# Tuning a minibinder against a Clp protease subunit

Our target is the proteolytic subunit of an ATP-dependent Clp protease from the Parcubacteria group.

Target sequence: MSQKKVPKAVFVEKKKLGILRYDLKNRRIYLVGEIIRGMSRIVERAINLMQKKDPRAPITLCLSSDGGSYPESLEIYQIIRNSRTRVDIIVSDKAFSGASLILQAGKKRIAFHGAKIGFHKALGWPVLSEGPFNYDAYMDMAKEHLEIDTLQRFIYTRRGRPVEKILGFFNLGAQFTVAEAKELKLIDEIMK

Starting binder: MKKEFKKLKKLLKKAKKLVEKDDPKALKKLNKKYAKDASDDTEWIVVFEDKNGKVLVISTSVKK

Structure prediction before any mutation:
């Protein structure tokens, strides 16, 4: 059951690439590009190293991403939220989907002028070109999506945000300017 | 900070071209070139996931 095959064409579309860089002296972690399995461990390691060096000085996550793996994005979110050391997040030009969720973990959430914050349509259903119907695979996927949606609702109910507006945008794939994102309390501050 | 974002976006753009060619050795070579900008206090990591879900992590060591 755990090794049940899924048609290759359904889950593998293209190669994914992202860059993590951390700078221990300046206490900055850069995440640029796609959010990929394994990145949460690197972020956690960087935070732990910086915390060990100075648990009181803030850490900055510097973010530019269209998103990627939602489970990995949620892991990064939780690592940042659970950090004993304050973590602020700065968005240079974009934070969409899983990246916008990571942004919500920041103690202070900052975006440069001209950045965009938002959601792509998060459709992760497999596309079956051939083969028998795999009911168990669909049910497992539906359960995973429900769990993700539940966690997103919990995350976005914090800070007194207009939850109904934000969750309505998930299905539409809305994109916000920094002014709109601030009004929706998706960020705290706009940096010139 | 803006300079660092610009540098990383250039690296990402170059790395994407090499990924399209399915050339992981060229990606490691590119990472070595950019590692010259690394210091004792920095590490940078390129994360690549191929079409089969195999994840390749290429990093520079910040500390020995």
């Amino acid at each position: 059951m755990s090794q049940k095959k899924v048609p290759k064409a359904v889950f593998v579309e293209k190669k994914k690439l992202g860059i993590l860089r951390y700078d221990l002296k300046n206490r900055r972690i850069y995440l640029v590009g796609e959010i990929i399995r394994g990145m949460s461990r690197i972020v956690e390691r960087a935070i732990n190293l910086m915390q060990k060096k100075d648990p009181r000085a803030p850490i900055t996550l510097c973010l530019s991403s269209d998103g990627g793996s939602y489970p990995e994005s949620l892991e990064i979110y939780q690592i940042i939220r659970n950090s004993r050391t304050r973590v602020d997040i700065i968005v240079s030009d974009k934070a969409f989907s899983g990246a916008s969720l990571i942004l919500q973990a920041g103690k202070k959430r900052i975006a440069f002028h001209g950045a965009k914050i938002g959601f792509h349509k998060a459709l992760g259903w497999p596309v079956l070109s051939e083969g028998p119907f795999n009911y168990d695979a669909y049910m497992d996927m539906a359960k995973e999506h429900l769990e993700i949606d539940t966690l997103q609702r919990f995350i976005y109910t914090r800070r007194g945000r207009p939850v109904e507006k934000i969750l309505g945008f998930f299905n539409l794939g809305a994109q916000f300017t920094v002014a709109e994102a601030k009004e929706l309390k998706l960020i705290d501050e706009i940096m010139k | 900070m803006k300079k660092e974002f610009k540098k990383l976006k250039k690296l990402l753009k170059k790395a994407k071209k090499l990924v399209e060619k399915d050339d992981p050795k060229a990606l490691k070579k590119l990472n070595k070139k950019y590692a010259k900008d690394a210091s004792d206090d920095t590490e940078w990591i390129v994360v690549f996931e191929d079409k089969n879900g195999k994840v390749l992590v290429i990093s520079t060591s910040v500390k020995k």

Every structure and binding effect we look at is computed, and none is measured.

## Trial 1: K2E/V47F

We begin with the binder's Lys2, resting against target Phe112, and Val47, a strand residue touching target Ile36 and Met39. Together, these mutations are predicted to improve binding, so they enter the baseline. Glu2 adds a salt bridge to target Lys192, while Phe47 also reaches Leu20 and Gly38. The ring probably fills this hydrophobic patch better, though either mutation could contribute.

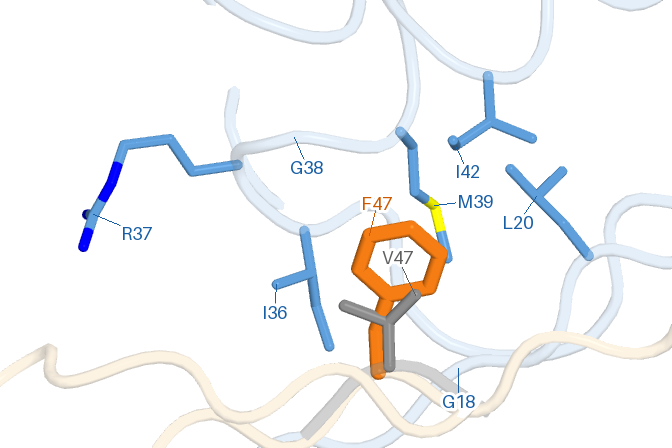
V47F near target Leu20, Ile36 and Met39, with the old side chain gray, the new one orange and target residues blue. Each close-up shows one of several predicted models, with close polar atoms joined by dashes; the text goes by what most predictions agree on, which may be fewer bonds.

## Trial 2: E4D/L8F

On the binder's first helix, Glu4 and Leu8 both contact target Arg21 and Tyr30, and Leu8 also meets Val32. The variant is predicted to bind far worse than the baseline. Its placement is too uncertain to read contacts, but aspartate may fall short, or phenylalanine may crowd the site.

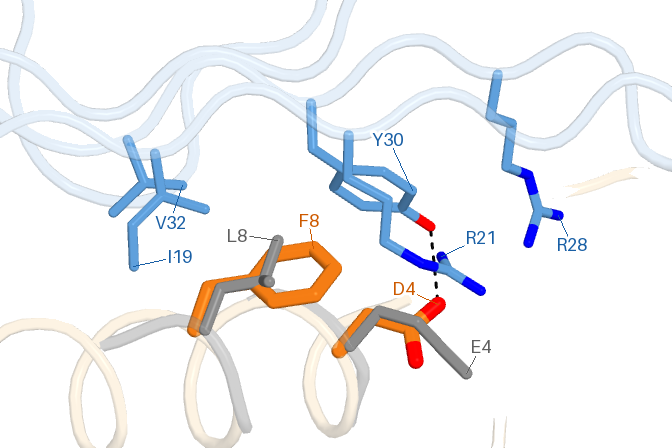
E4D/L8F beside target Arg21, Tyr30 and Val32.

## Trial 3: F5M/F47Y

The binder's Phe5 sits among target Tyr30, Val32, Cys62, Leu63, Ser64 and Ser92, while Phe47 covers the patch around Met39. Changing both is predicted to impair binding. Met5 loses target Leu63, and Tyr47 hydrogen-bonds to the Gly38 backbone but loses Leu20. Perhaps one polar bond cannot repay the lost packing.

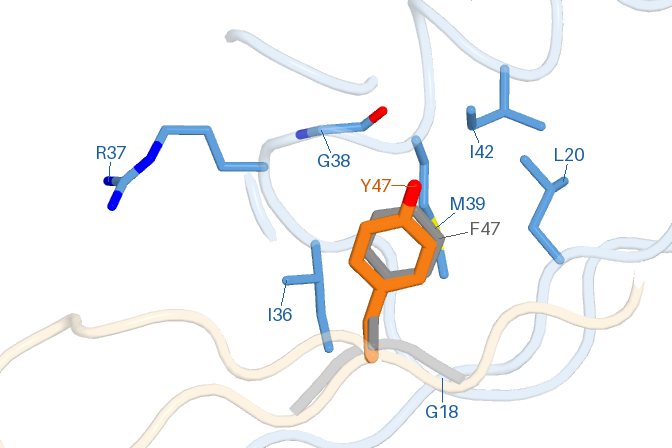
F47Y among target Leu20, Ile36, Gly38 and Met39.

## Trial 4: E2K/L12E

Now we reverse the charge of binder Glu2, partner of target Lys192, and replace Leu12, which touches target Leu17, Ile19 and Val32. The pair is predicted to be harmless but no help, and the baseline stays. The salt bridge goes, and Glu12 retains only Val32. Those lost contacts seem dispensable here, though binder Phe5 gains target Phe112, which may compensate.

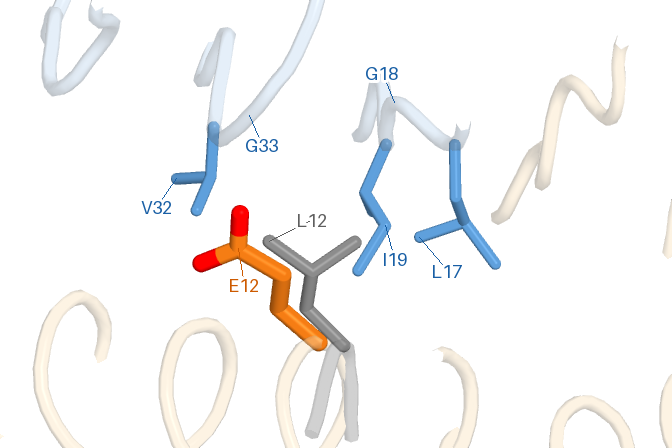
L12E near target Leu17, Ile19 and Val32.

## Trial 5: M1E/V55H

At the binder's tip, Met1 lies against target Arg28, Tyr30, Cys62 and Ile90. Val55, on the second strand, touches target Ile36 and Arg37. This variant scores below the baseline, with no reliable position on the target. Both mutations put polar groups against partly hydrophobic surfaces, a plausible cost.

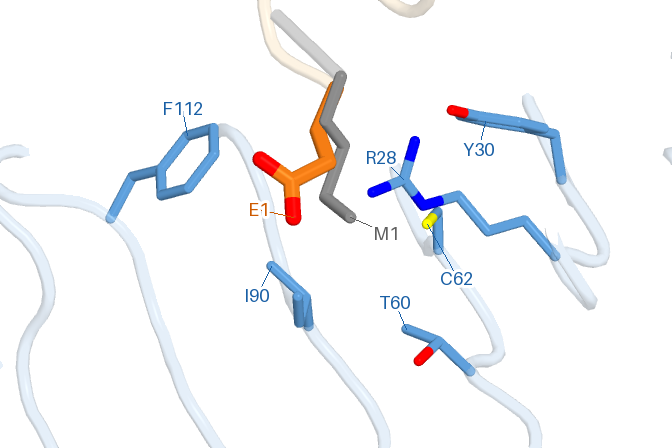
M1E beside target Arg28, Tyr30, Cys62 and Ile90.

## Trial 6: D22Q/D41E

Binder Asp22, in a loop, forms a salt bridge with target Lys15, and Asp41 pairs its backbone with Leu24 while touching Lys25. These mutations are predicted to be harmful. Gln22 finds no lasting partner, whereas Glu41 keeps the backbone pairing and bridges to target Lys53. One salt bridge replaces another, so the contacts leave the decline unexplained.

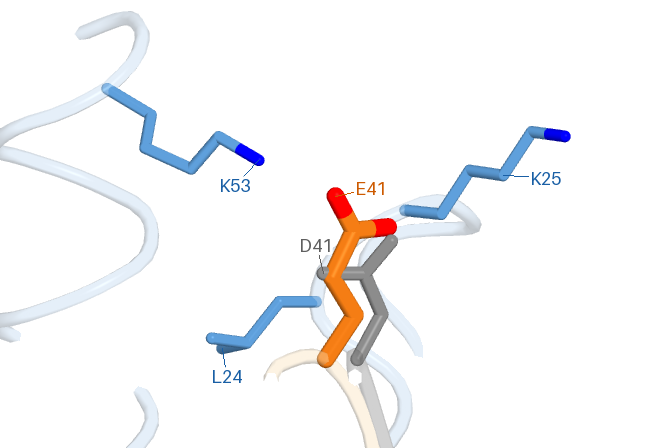
D41E with target Leu24, Lys25 and Lys53.

## Trial 7: D41G/E49Y

Asp41 and Glu49 hold opposite ends of the binder's first strand, through backbone bonds to target Leu24 and Lys16. The result is predicted to bind worse. Tyr49 touches target Lys15, Lys16 and Ile36, but both backbone pairings disappear. The strand may be fraying, encouraged by glycine's flexibility.

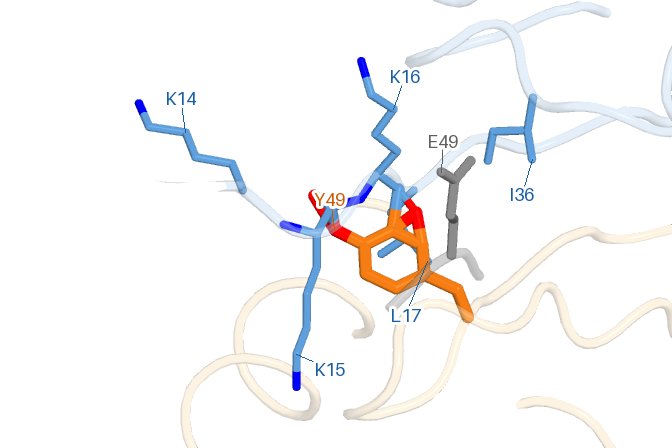
E49Y near target Lys15, Lys16 and Ile36, with the old binder laid onto the new pose.

## Trial 8: F5Q/V19A

We return to binder Phe5, in its site by target Tyr30, and also change Val19, which touches target Lys15 and Leu17. The pair scores below the baseline. The model cannot place it with confidence, but both mutations remove hydrophobic surface, which may loosen the helix's hold.

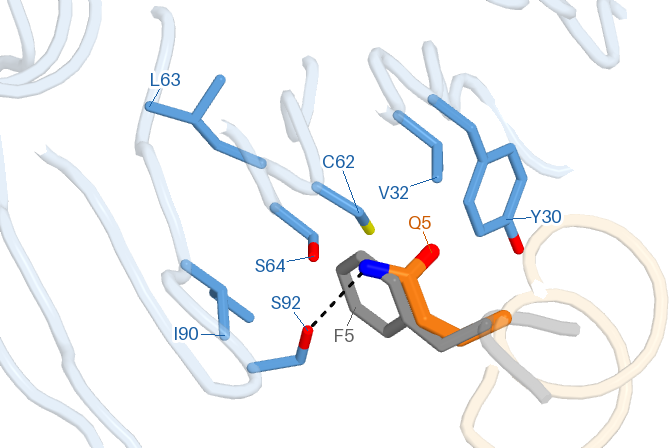
F5Q among target Tyr30, Val32, Cys62 and Leu63.

## Trial 9: M1W/K16Y

Here aromatic rings replace binder Met1, with its contacts around target Cys62, and binder Lys16, which lies against target Leu17. This is predicted to impair binding. Tyr16 keeps Leu17, but Trp1 holds only Arg28 and Ile90, losing Tyr30 and Cys62. A flexible methionine may fit where a broad, rigid ring cannot.

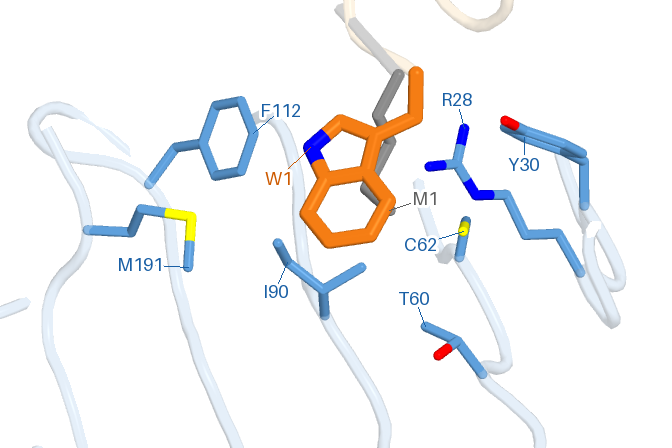
M1W near target Arg28, Tyr30, Cys62 and Ile90.

## Trial 10: L8F/L11K

Binder Leu8 meets target Arg21, Tyr30 and Val32, and Leu11, a turn along the helix, covers target Ile19. The variant scores far below the baseline, and its pose is uncertain. Both variants carrying L8F fare very poorly, which suggests crowding, although putting a charge beside Ile19 could also hurt.

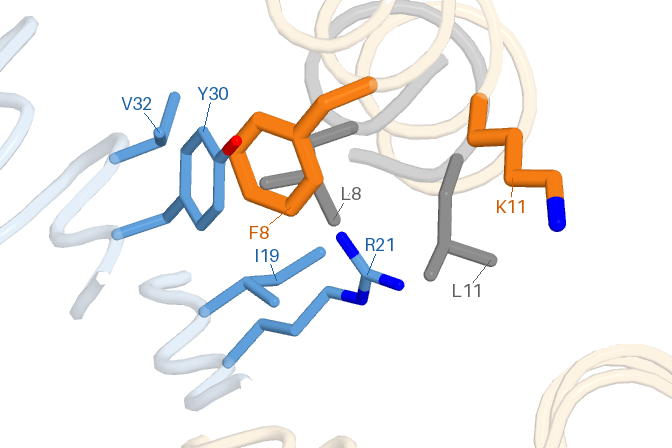
L8F/L11K facing target Ile19, Arg21, Tyr30 and Val32.

## Trial 11: K16I/E49W

The binder's Lys16 touches target Leu17, while its Glu49 pairs with the target's own Lys16. Swapping both for hydrophobic residues is predicted to be very harmful. There is no dependable pose to explain why. Still, as in trial 7, a ring displaces an acid that plausibly suits this lysine-rich stretch of target.

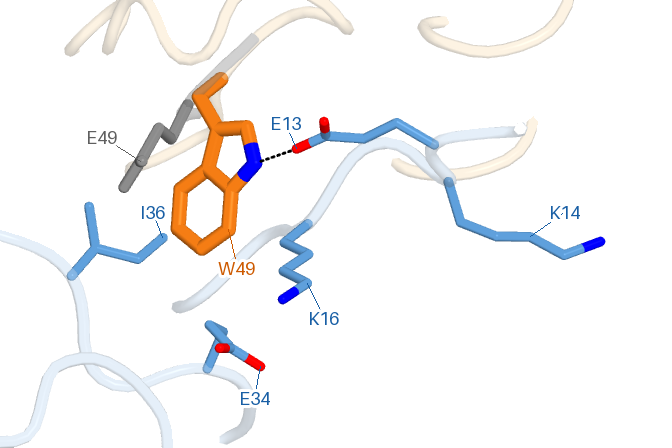
E49W near target Lys14, Lys16 and Ile36.

## Trial 12: L12A/D22I

Next come binder Leu12, over target Leu17, Ile19 and Val32, and Asp22, the partner of target Lys15. The design is predicted to bind far worse, and its position is unresolved. Since glutamate is tolerated at 12 in trial 4, leucine itself seems optional. Alanine may be too small, or isoleucine may disturb the binder's loop.

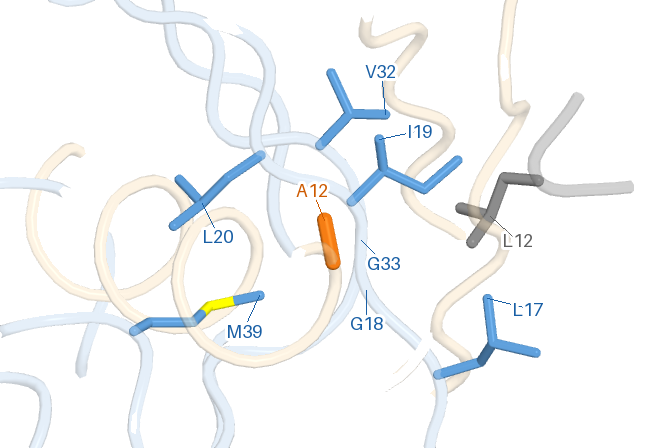
L12A near target Leu17, Ile19 and Val32, with the variant laid onto the earlier design's pose.

## Trial 13: K9S/L12A

The same Leu12 changes alongside binder Lys9, which hydrogen-bonds to target Ser92 and forms a salt bridge with Asp93. This combination is predicted to impair binding. No trustworthy pose emerges, but serine cannot form that salt bridge, and alanine may again leave a gap.

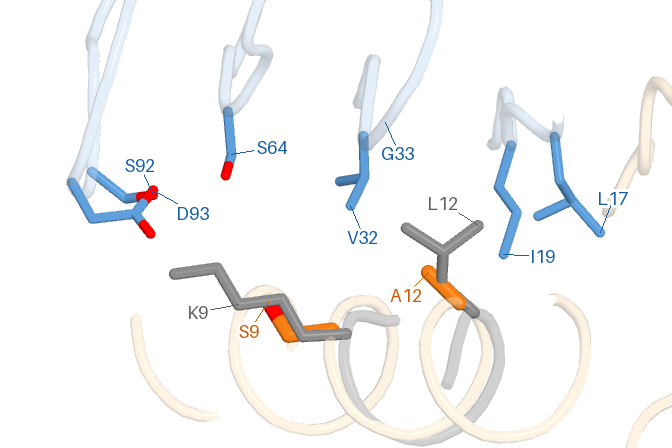
K9S/L12A near target Ile19, Val32, Ser92 and Asp93.

## Trial 14: E4Y/F5N

Binder Glu4 and Phe5 share target Tyr30, with Glu4 also touching Arg21 and Phe5 reaching Cys62 and Leu63. Replacing them scores far below the baseline and leaves the placement in doubt. Every replacement of Phe5 so far accompanies a predicted decline, suggesting that the site favors its ring, although each comes with a second mutation.

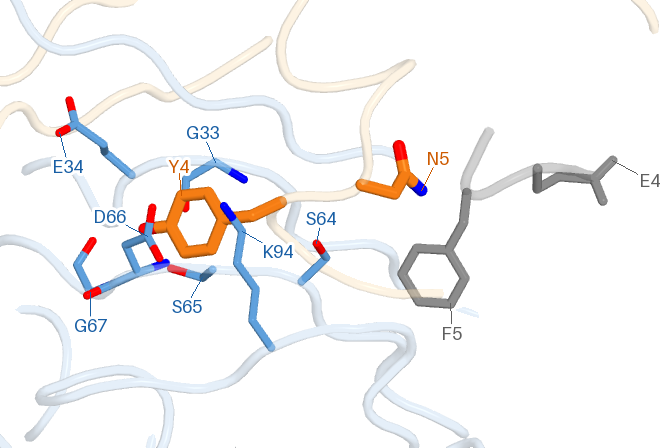
E4Y/F5N with target Gly33, Glu34, Ser64 and Asp66, the variant laid onto the earlier design's pose.

## Trial 15: W44Y/F48Y

On the binder's first strand, Trp44 rests against target Arg21, and Phe48 against target Lys15. The two tyrosines are predicted to improve binding greatly, and they join the baseline. Tyr44 adds a hydrogen bond to Arg21, and Tyr48 touches Leu17 as well as Lys15. Binder Ile45 gains target Leu20 and Tyr22 but loses Ile42, and the Asp22 salt bridge goes. Tyrosine likely suits these basic residues, offering a ring for their carbon chains and a hydroxyl for polar groups, but we cannot divide the credit.

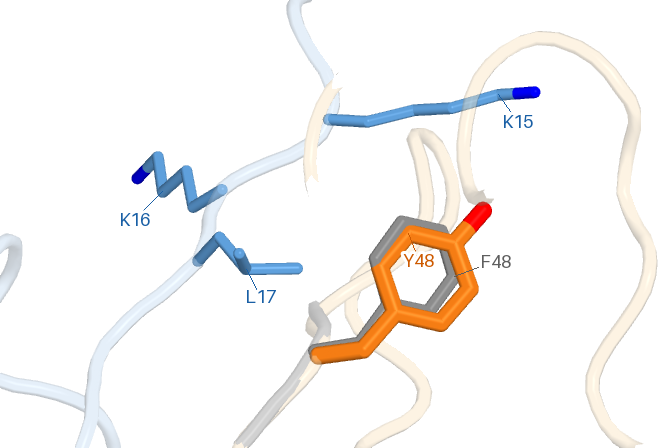
F48Y beside target Lys15, Lys16 and Leu17.

## Trial 16: L8V/V46A

We shorten binder Leu8, which contacts target Arg21, Tyr30 and Val32, and Val46, which touches target Leu17. The variant is predicted to bind far worse than the new baseline. Val8 gains Ile19 but loses Tyr30, Ala46 only grazes Gly18 and Ile19, and binder Phe5 loses target Val32. The smaller side chains probably leave the interface underfilled.

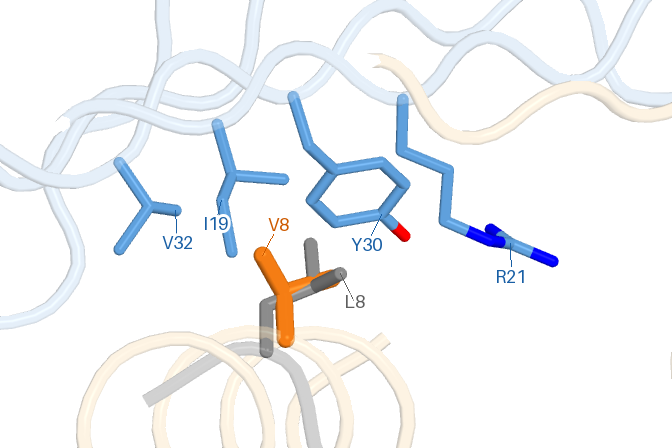
L8V among target Ile19, Arg21, Tyr30 and Val32.

## What this target wants

The best design carries K2E/W44Y/V47F/F48Y. It is predicted to bind far better than the start, with a confidently modelled interface.

Final binder: MEKEFKKLKKLLKKAKKLVEKDDPKALKKLNKKYAKDASDDTEYIVFYEDKNGKVLVISTSVKK

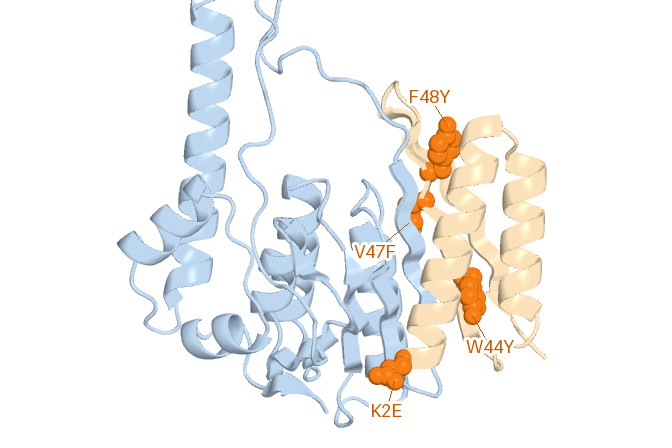
The final complex, with the target pale blue, the binder pale orange and side chains changed from the start as orange spheres.

Because the mutations come in pairs, preferences at single positions are inferences. The predictions favor a binder strand, residues 41 to 49, whose backbone pairs along target Lys16 to Leu24. It does best with tyrosines at 44 and 48, against target Arg21 and Lys15, phenylalanine at 47 in the patch around Met39, valine at 46 and acids at both ends.

At the binder's first helix and tip, they favor flexible Met1, aromatic Phe5 and medium-sized Leu8 around target Tyr30, with Glu4 facing Arg21 and Lys9 facing Asp93. Positions 2 and 12 appear more forgiving. The predictions discourage polar residues at 1 and 5, a larger or smaller residue at 8, alanine at 12, and bulky rings at 1 or 49.